Researcher: The target is a carrier domain-containing protein from Flavobacteriaceae, with this sequence: MFSFFENKKEKESSSSNEKSSLDIVKELVLRINEDIDTDKIKPEELLENLGLDSIKFMDILLSLEDILGMELEYFIEEIELSEIVRVEDLVNTIDKLKS

The starting binder is an antibody Fv: VH: QVQLQQPGTELVKPGASVKLSCKASGYDFTYFFMHWVKQRPGQGLEWIGHIFPLFGRTNYNEKFKRMATLTVDKSSSTAYMQLSSLTSEDSAVYYCARRGLYAIPSDYYWGQGTSVTVSS VL: EIQMTQTTSSLSASLGDRVTISCRASQDIGKPLNWYQQKPDGTVKLLIYYADLLKSGVPSRFSGSGSGTDYSLTISNLEQEDIATYFCQQRKSIRSTFGGGTKLEIK

Here is the predicted structure of the unmutated complex.
């Protein structure tokens, strides 16, 4: 029986190999914009420069449901949307939601 | 292409109510905040409030909370703002504006505004 | 509620000039500050978001700066099409507020 959360628990005990929230963001961005170079997905990069409009951002939030194990309705209120402009802001948001 | 269609003008008597519409097209209406903004002639912009159509969740500027009501009709992709107990101070252009879920500059779309005139 | 003040209500400038429009917040709002252009026909467009980020497709002669309580919109090499009223907006609070606007005219 294998799931994202089970992998997270195992990787927490071996913390050096744990999938980071940055890696999660990179995977989600590539799923939405398949042609983008992964090396361009840097913490300081503007989400707008990665081609993330509001429609694509909603797709990212919906994809997070499985990763977080909770429905969008419950976590959308925890996000400070006005402070999200760069990759690192989304990474920090995911870190907060995972805690 | 994203469009927000608003009626051009509304004439209303003092003390009456008006329901302003904002018909959206070109995107999935339910996933984006809809904002409403007031601008009196020769004056600045005042934020009235917003609604998130998917959940129907609203937030209001306290100044407008007792006179403005935001609703949506998901089946027609139309946002509504009802303004009640109108006075001459409520004569203004009222804009609807779509904003995304984060600080998204490419998704700021404004309607053309509805000019509301309150007079007897 | 957070008050936004644009003390200059009207400016006149010549084509090619550099113009700076100021906006002050009644309390620290940080970076969630937008600048809008309203043309004489009433159309409103976003120019700058997050205090200093240029919206895609906006000419690079527009720039924003500031944080905390003091913010500026700068227009370099002023062009005829820049005749408009410019508004700042804070979005730190969910109850966002706008400045009173600065009308820009060409001499």

How does it sit?

Modeller: All structures and binding effects here are computed predictions, not measurements. Numbering runs sequentially along each chain, and binder residues are marked heavy or light.

Heavy CDR-H3 lies in the middle, with heavy L101 and Y102 against a hydrophobic patch formed by target L47, F57, M58 and I84. The other heavy loops reach target S54 to M58, E73, E77 and L81. The light chain meets target E48, S82, E83 and V85.

Researcher: Heavy Y31, in CDR-H1, rests on target M58. Does heavy Y31L cost us any binding?

Modeller: Yes, binding is predicted to fall, so we keep the starting design. The variant has no reliable pose to inspect, but leucine may cover the methionine less well than a flat ring does.

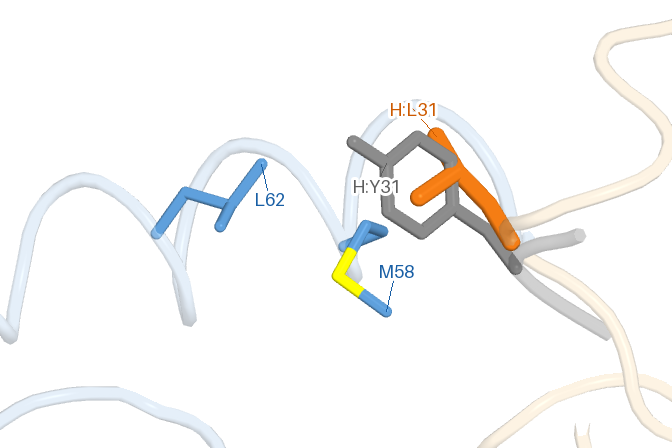
Heavy Y31L near target M58 and L62, with the old side chain gray, the new one orange and target residues blue. Each close-up shows one of several predicted models, with close polar atoms joined by dashes; the text follows the consensus of the predictions, so the two can differ.

Researcher: Heavy Y31W/D107S changes that same tyrosine and the CDR-H3 aspartate that hydrogen-bonds to target S54. Is it a gain or a loss?

Modeller: A predicted loss, and the pose is uncertain. Tryptophan may be too bulky, or serine too short to keep the aspartate's bonds; the pairing leaves that open.

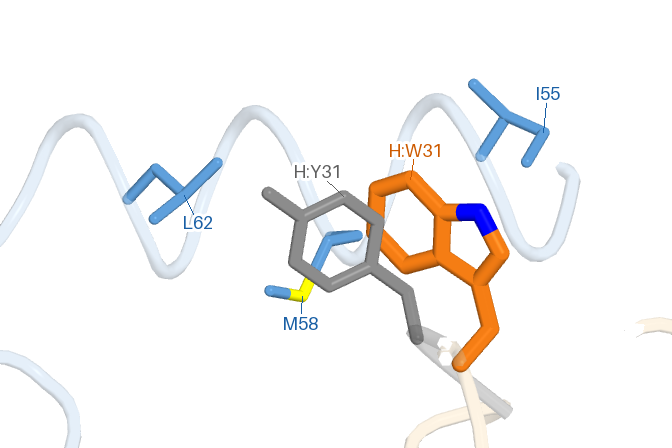
Heavy Y31W with target I55, M58 and L62.

Researcher: Heavy Y31I/I104N replaces the tyrosine on target M58 and a CDR-H3 isoleucine against target D53. Would it bind any differently?

Modeller: Yes, far more weakly in the prediction, with no dependable pose. Losing a ring and a nonpolar side chain together could loosen the fit, though neither can be singled out.

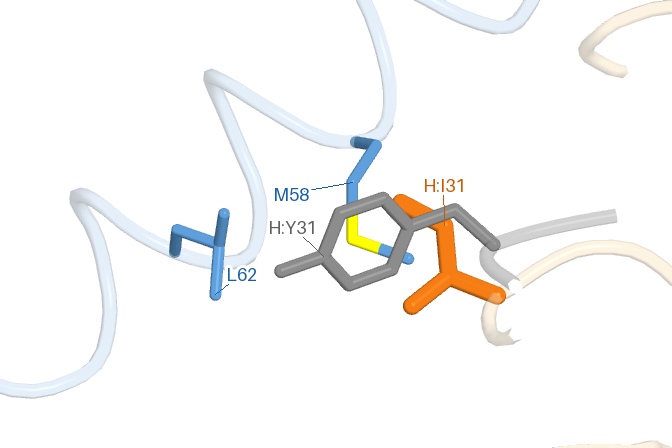
Heavy Y31I, laid onto the earlier design's pose, with target M58 and L62.

Researcher: Light S56, in CDR-L2, only grazes target E48. Is light S56I bad news?

Modeller: No, predicted binding rises, and this becomes the working design. The isoleucine lies against target E48 and hydrogen-bonds to it through its own backbone. Light Y49 also settles against that glutamate, and the heavy L101 backbone bonds to target S54, while heavy F33 leaves target L81. A larger nonpolar side chain probably covers the glutamate's carbon stem better.

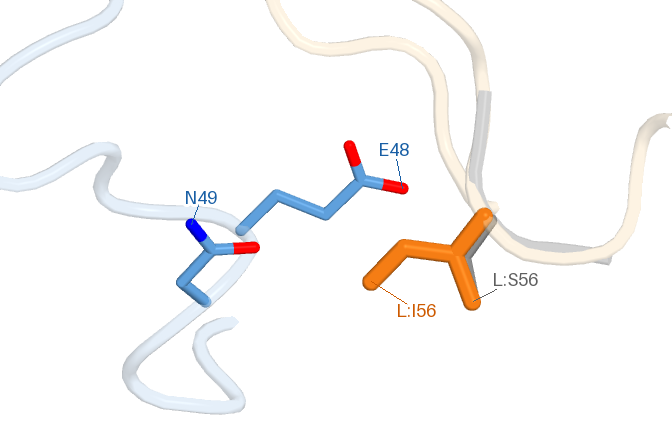
Light S56I with target E48 and N49.

Researcher: Heavy I104 now touches target E48 and V85. Good or bad for binding: heavy I104H?

Modeller: Very bad, as modelled, so the isoleucine stays. No trustworthy pose emerges; a rigid, polar ring may simply fit poorly between those residues.

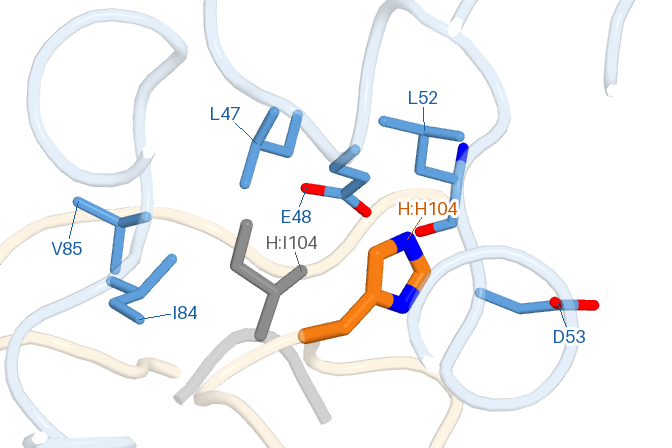
Heavy I104H with target L47, E48, L52, D53, I84 and V85.

Researcher: Heavy A103 bonds backbone to backbone with target L81 and touches S82, while light K55 skims target E48. Is there a cost to heavy A103L/light K55H?

Modeller: Yes, expected binding drops, and the pose is unresolved. Leucine may sit badly beside the target's polar backbone, or histidine may give up a useful attraction to the glutamate.

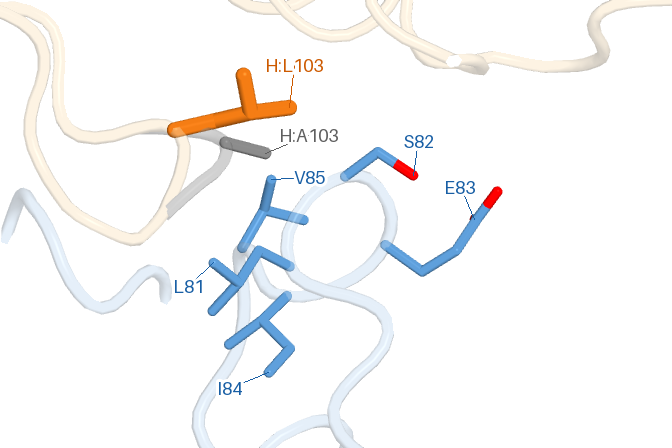
Heavy A103L with target L81, S82, E83, I84 and V85.

Researcher: In CDR-H2, heavy L54 hardly reaches target M58, and heavy R57 forms salt bridges with target E73 and E77. Is heavy L54Y/R57K a gain or a loss?

Modeller: A predicted gain, and both replacements enter the working design. The tyrosine rests on target M58. The lysine keeps the bridge to target E77, and now lies along E73 and bonds to its backbone. Heavy F33 regains target L81, although heavy A103 loses its hold on target L81 and S82. Better cover of the methionine with the positive charge retained is plausible, but neither replacement can claim the credit alone.

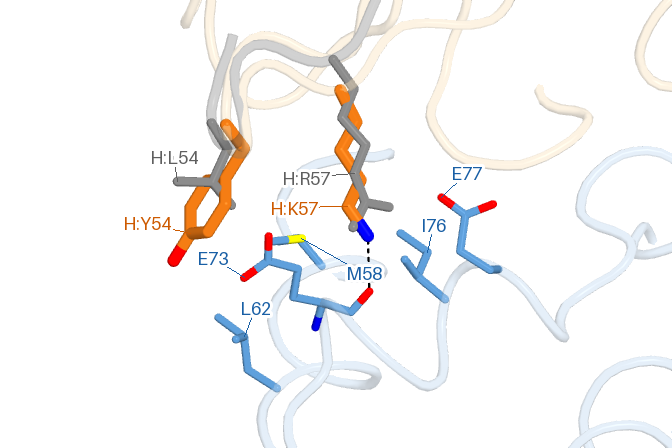
Heavy L54Y/R57K with target M58, L62, E73, I76 and E77.

Researcher: Heavy Y102 nestles among target L47, L52, F57 and I84 and hydrogen-bonds to the L52 backbone. Would heavy Y102F change binding?

Modeller: Yes, it is predicted to be much weaker, so we keep tyrosine. Phenylalanine touches target F57 and L81, losing the other neighbours and the hydrogen bond. Heavy A103 also loses its backbone bond to target I84. Only a hydroxyl is removed, so that group probably anchors the ring.

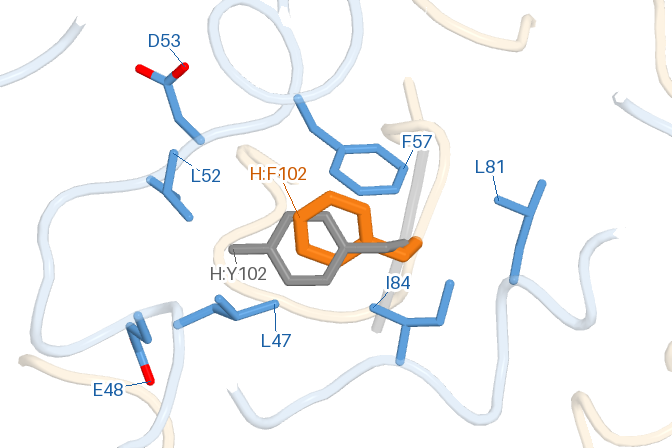
Heavy Y102F with target L47, E48, L52, D53, F57, L81 and I84.

Researcher: Heavy A103 has that backbone bond to target I84, and light P32, in CDR-L1, sits against target S82 and E83. Is heavy A103N/light P32L bad news?

Modeller: No, the prediction is about neutral, and the working design stands. Asparagine keeps the bond, adds one to the backbone of target S82, and touches S82 and V85. Leucine retains only target E83, against which light Y50 stops resting. Gains and losses may cancel.

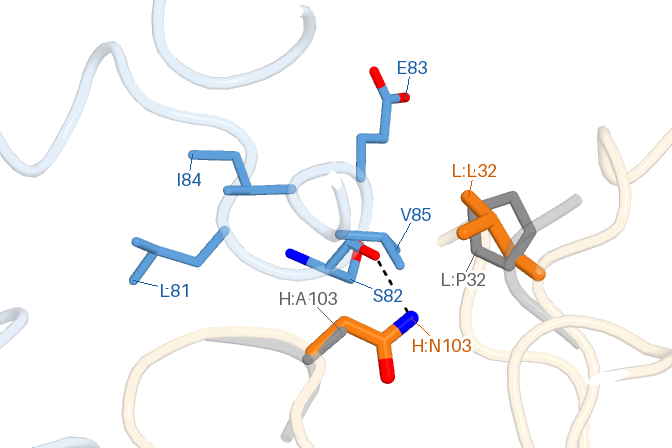
Heavy A103N/light P32L with target L81, S82, E83, I84 and V85.

Researcher: Heavy P105, in CDR-H3, leans on target E48. Is heavy P105Y good or bad?

Modeller: Bad, by a large predicted margin. The tyrosine meets target D53 instead, and heavy L101 slips off target S54. The big ring may force the loop to shift.

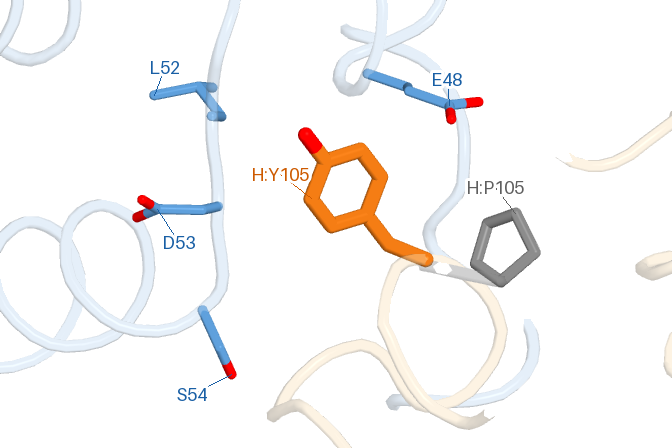
Heavy P105Y with target E48, L52, D53 and S54.

Researcher: Heavy Y54L/P105G restores leucine in place of the tyrosine on target M58 and removes that proline beside target E48. Does it cost anything?

Modeller: No, computed binding roughly holds, and we carry neither forward. Leucine still touches target M58, glycine scarcely reaches E48, and heavy D107 gains a bond to the target S54 backbone. Unless the effects offset each other, neither old residue is essential, and the trouble at heavy 105 was more likely bulk than loss of proline.

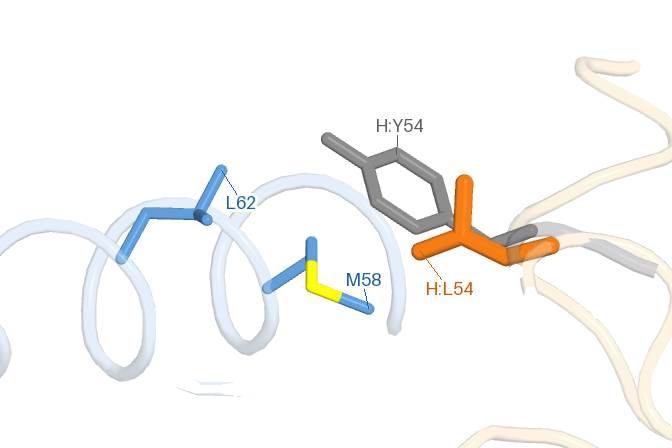
Heavy Y54L with target M58 and L62.

Researcher: Heavy G100, in CDR-H3, just brushes target S54. Would you call heavy G100I a gain or a loss?

Modeller: A large predicted loss, with no credible pose. The loop may need glycine's backbone freedom, or lack room for a branched side chain.

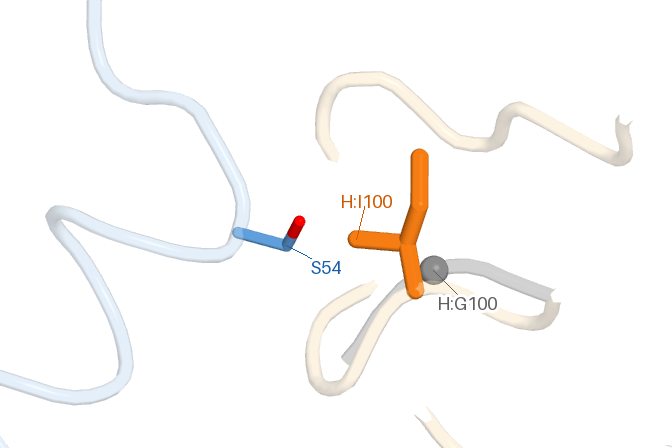
Heavy G100I with target S54.

Researcher: Would heavy A103N by itself, where alanine has only its backbone bond to target I84, alter binding?

Modeller: Yes, modelled binding strengthens, and it joins the working design. Asparagine pairs its backbone with target L81 and I84, bonds to the S82 backbone, and touches S82 and V85. Heavy Y102 adds a bond to the target E48 backbone, while heavy K57 lets go of target E73. An amide seems well suited to this exposed backbone, and light P32L probably masked the benefit earlier.

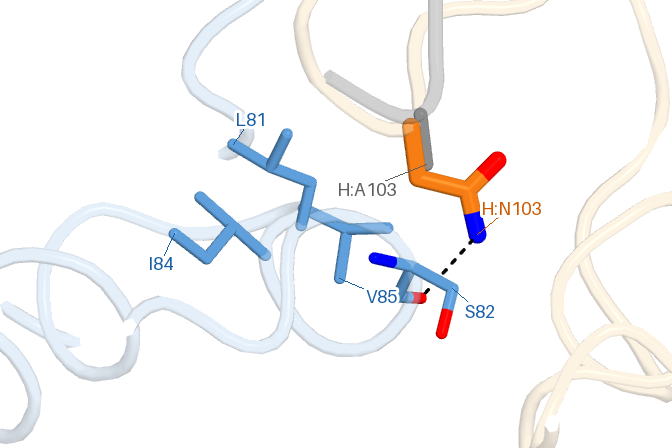
Heavy A103N with target L81, S82, I84 and V85.

Researcher: Heavy I104 now lies against target E48 and D53. Is heavy I104V bad news?

Modeller: No, it is predicted to be about neutral, and isoleucine stays. Valine keeps target E48 but not D53, and light Y49 loses target V85. Unlike histidine or asparagine, valine preserves the branched, nonpolar character, which may be what counts.

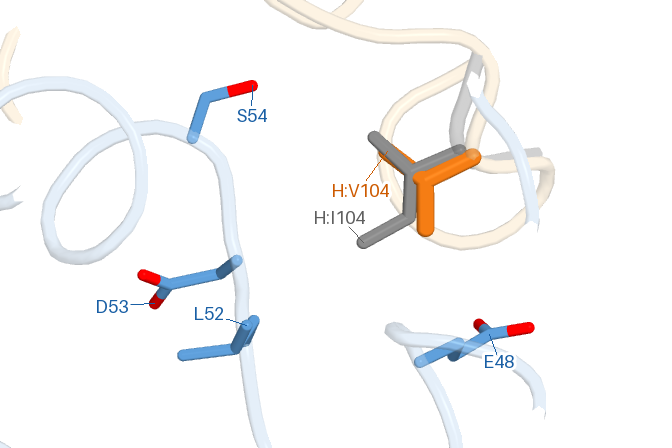
Heavy I104V with target E48, L52, D53 and S54.

Researcher: Heavy Y102, still in the hydrophobic patch, now bonds to the backbone of target E48 and L52. Light P32 touches target S82 and E83. Good or bad: heavy Y102F/light P32L?

Modeller: Very bad in the prediction. Phenylalanine loses those bonds and lies among target F57, L61, L81 and I84, while leucine keeps proline's partners. Heavy L101 loses target S54 and L61. Since heavy Y102F alone was similarly damaging, the missing hydroxyl is the likelier cause.

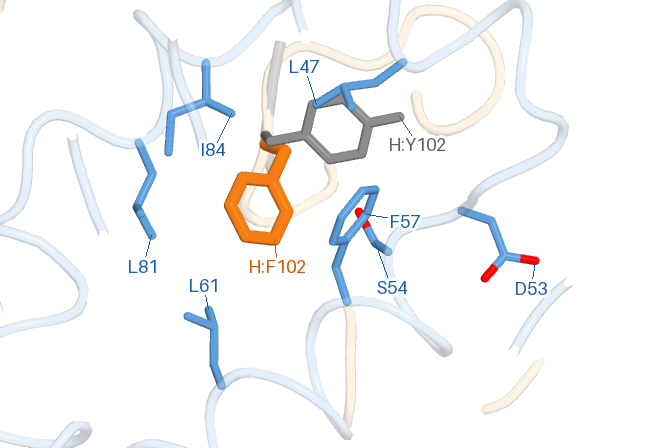
Heavy Y102F with target L47, D53, S54, F57, L61, L81 and I84.

Researcher: Heavy S106, in CDR-H3, hydrogen-bonds to target E48. Do we pay for heavy S106Q?

Modeller: No, predicted binding is about level, and serine stays. Glutamine makes only glancing contact with target E48, and heavy I104 leaves target D53, while heavy F52 picks up target I76. The serine's bond may be dispensable, or its loss compensated.

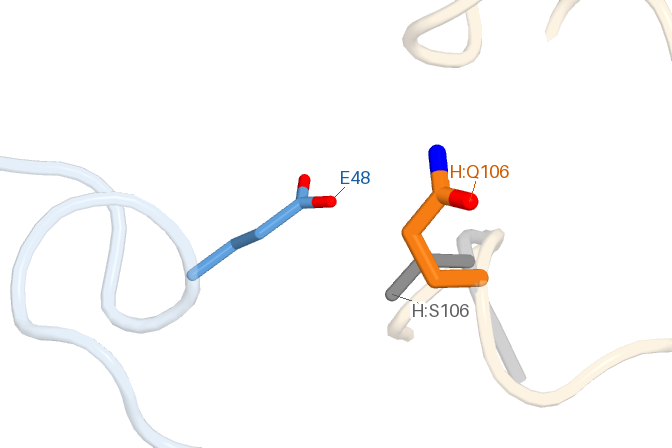
Heavy S106Q with target E48.

Researcher: Which design comes out best overall?

Modeller: The one with heavy L54Y/R57K/A103N and light S56I. It is predicted to bind far better than the start, with a confidently modelled interface. Light I56 no longer makes clear contact there, so its lasting role is unexplained. The sequence is: VH: QVQLQQPGTELVKPGASVKLSCKASGYDFTYFFMHWVKQRPGQGLEWIGHIFPYFGKTNYNEKFKRMATLTVDKSSSTAYMQLSSLTSEDSAVYYCARRGLYNIPSDYYWGQGTSVTVSS VL: EIQMTQTTSSLSASLGDRVTISCRASQDIGKPLNWYQQKPDGTVKLLIYYADLLKIGVPSRFSGSGSGTDYSLTISNLEQEDIATYFCQQRKSIRSTFGGGTKLEIK

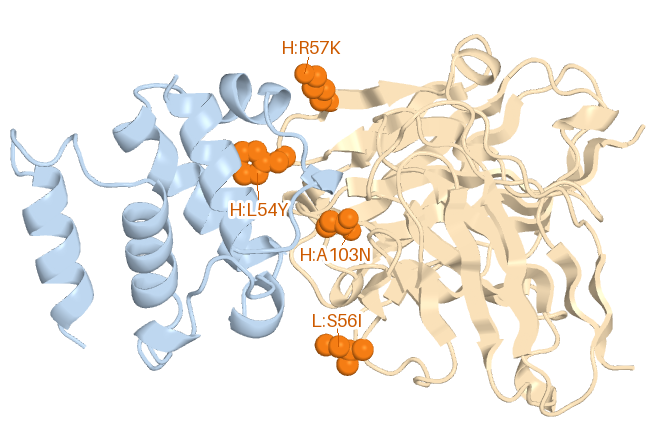
The whole final complex, with the target pale blue, the binder pale orange and side chains that differ from the start as orange spheres.

Researcher: What does this target want from a binder?

Modeller: The predictions favor a CDR-H3 that fills the hydrophobic patch while hydrogen-bonding to the target backbone around it. That means tyrosine at heavy 102, reaching target E48 and L52, and asparagine at heavy 103, along target L81 to V85. They also favor glycine at heavy 100, isoleucine or valine at heavy 104, something small at heavy 105 and tyrosine at heavy 31, over target M58.

The best model also has heavy L101 on target F57, M58 and L61, heavy D107 bonding to target S54, and heavy K57 and light K92 pairing with target E77 and E83, though no variant isolates their worth. Isoleucine is favored over serine at light 56, while heavy 54 and 106 appear more tolerant.

Above all, the predictions argue against removing the hydroxyl at heavy 102, adding bulk at heavy 100 or 105, or putting histidine at heavy 104.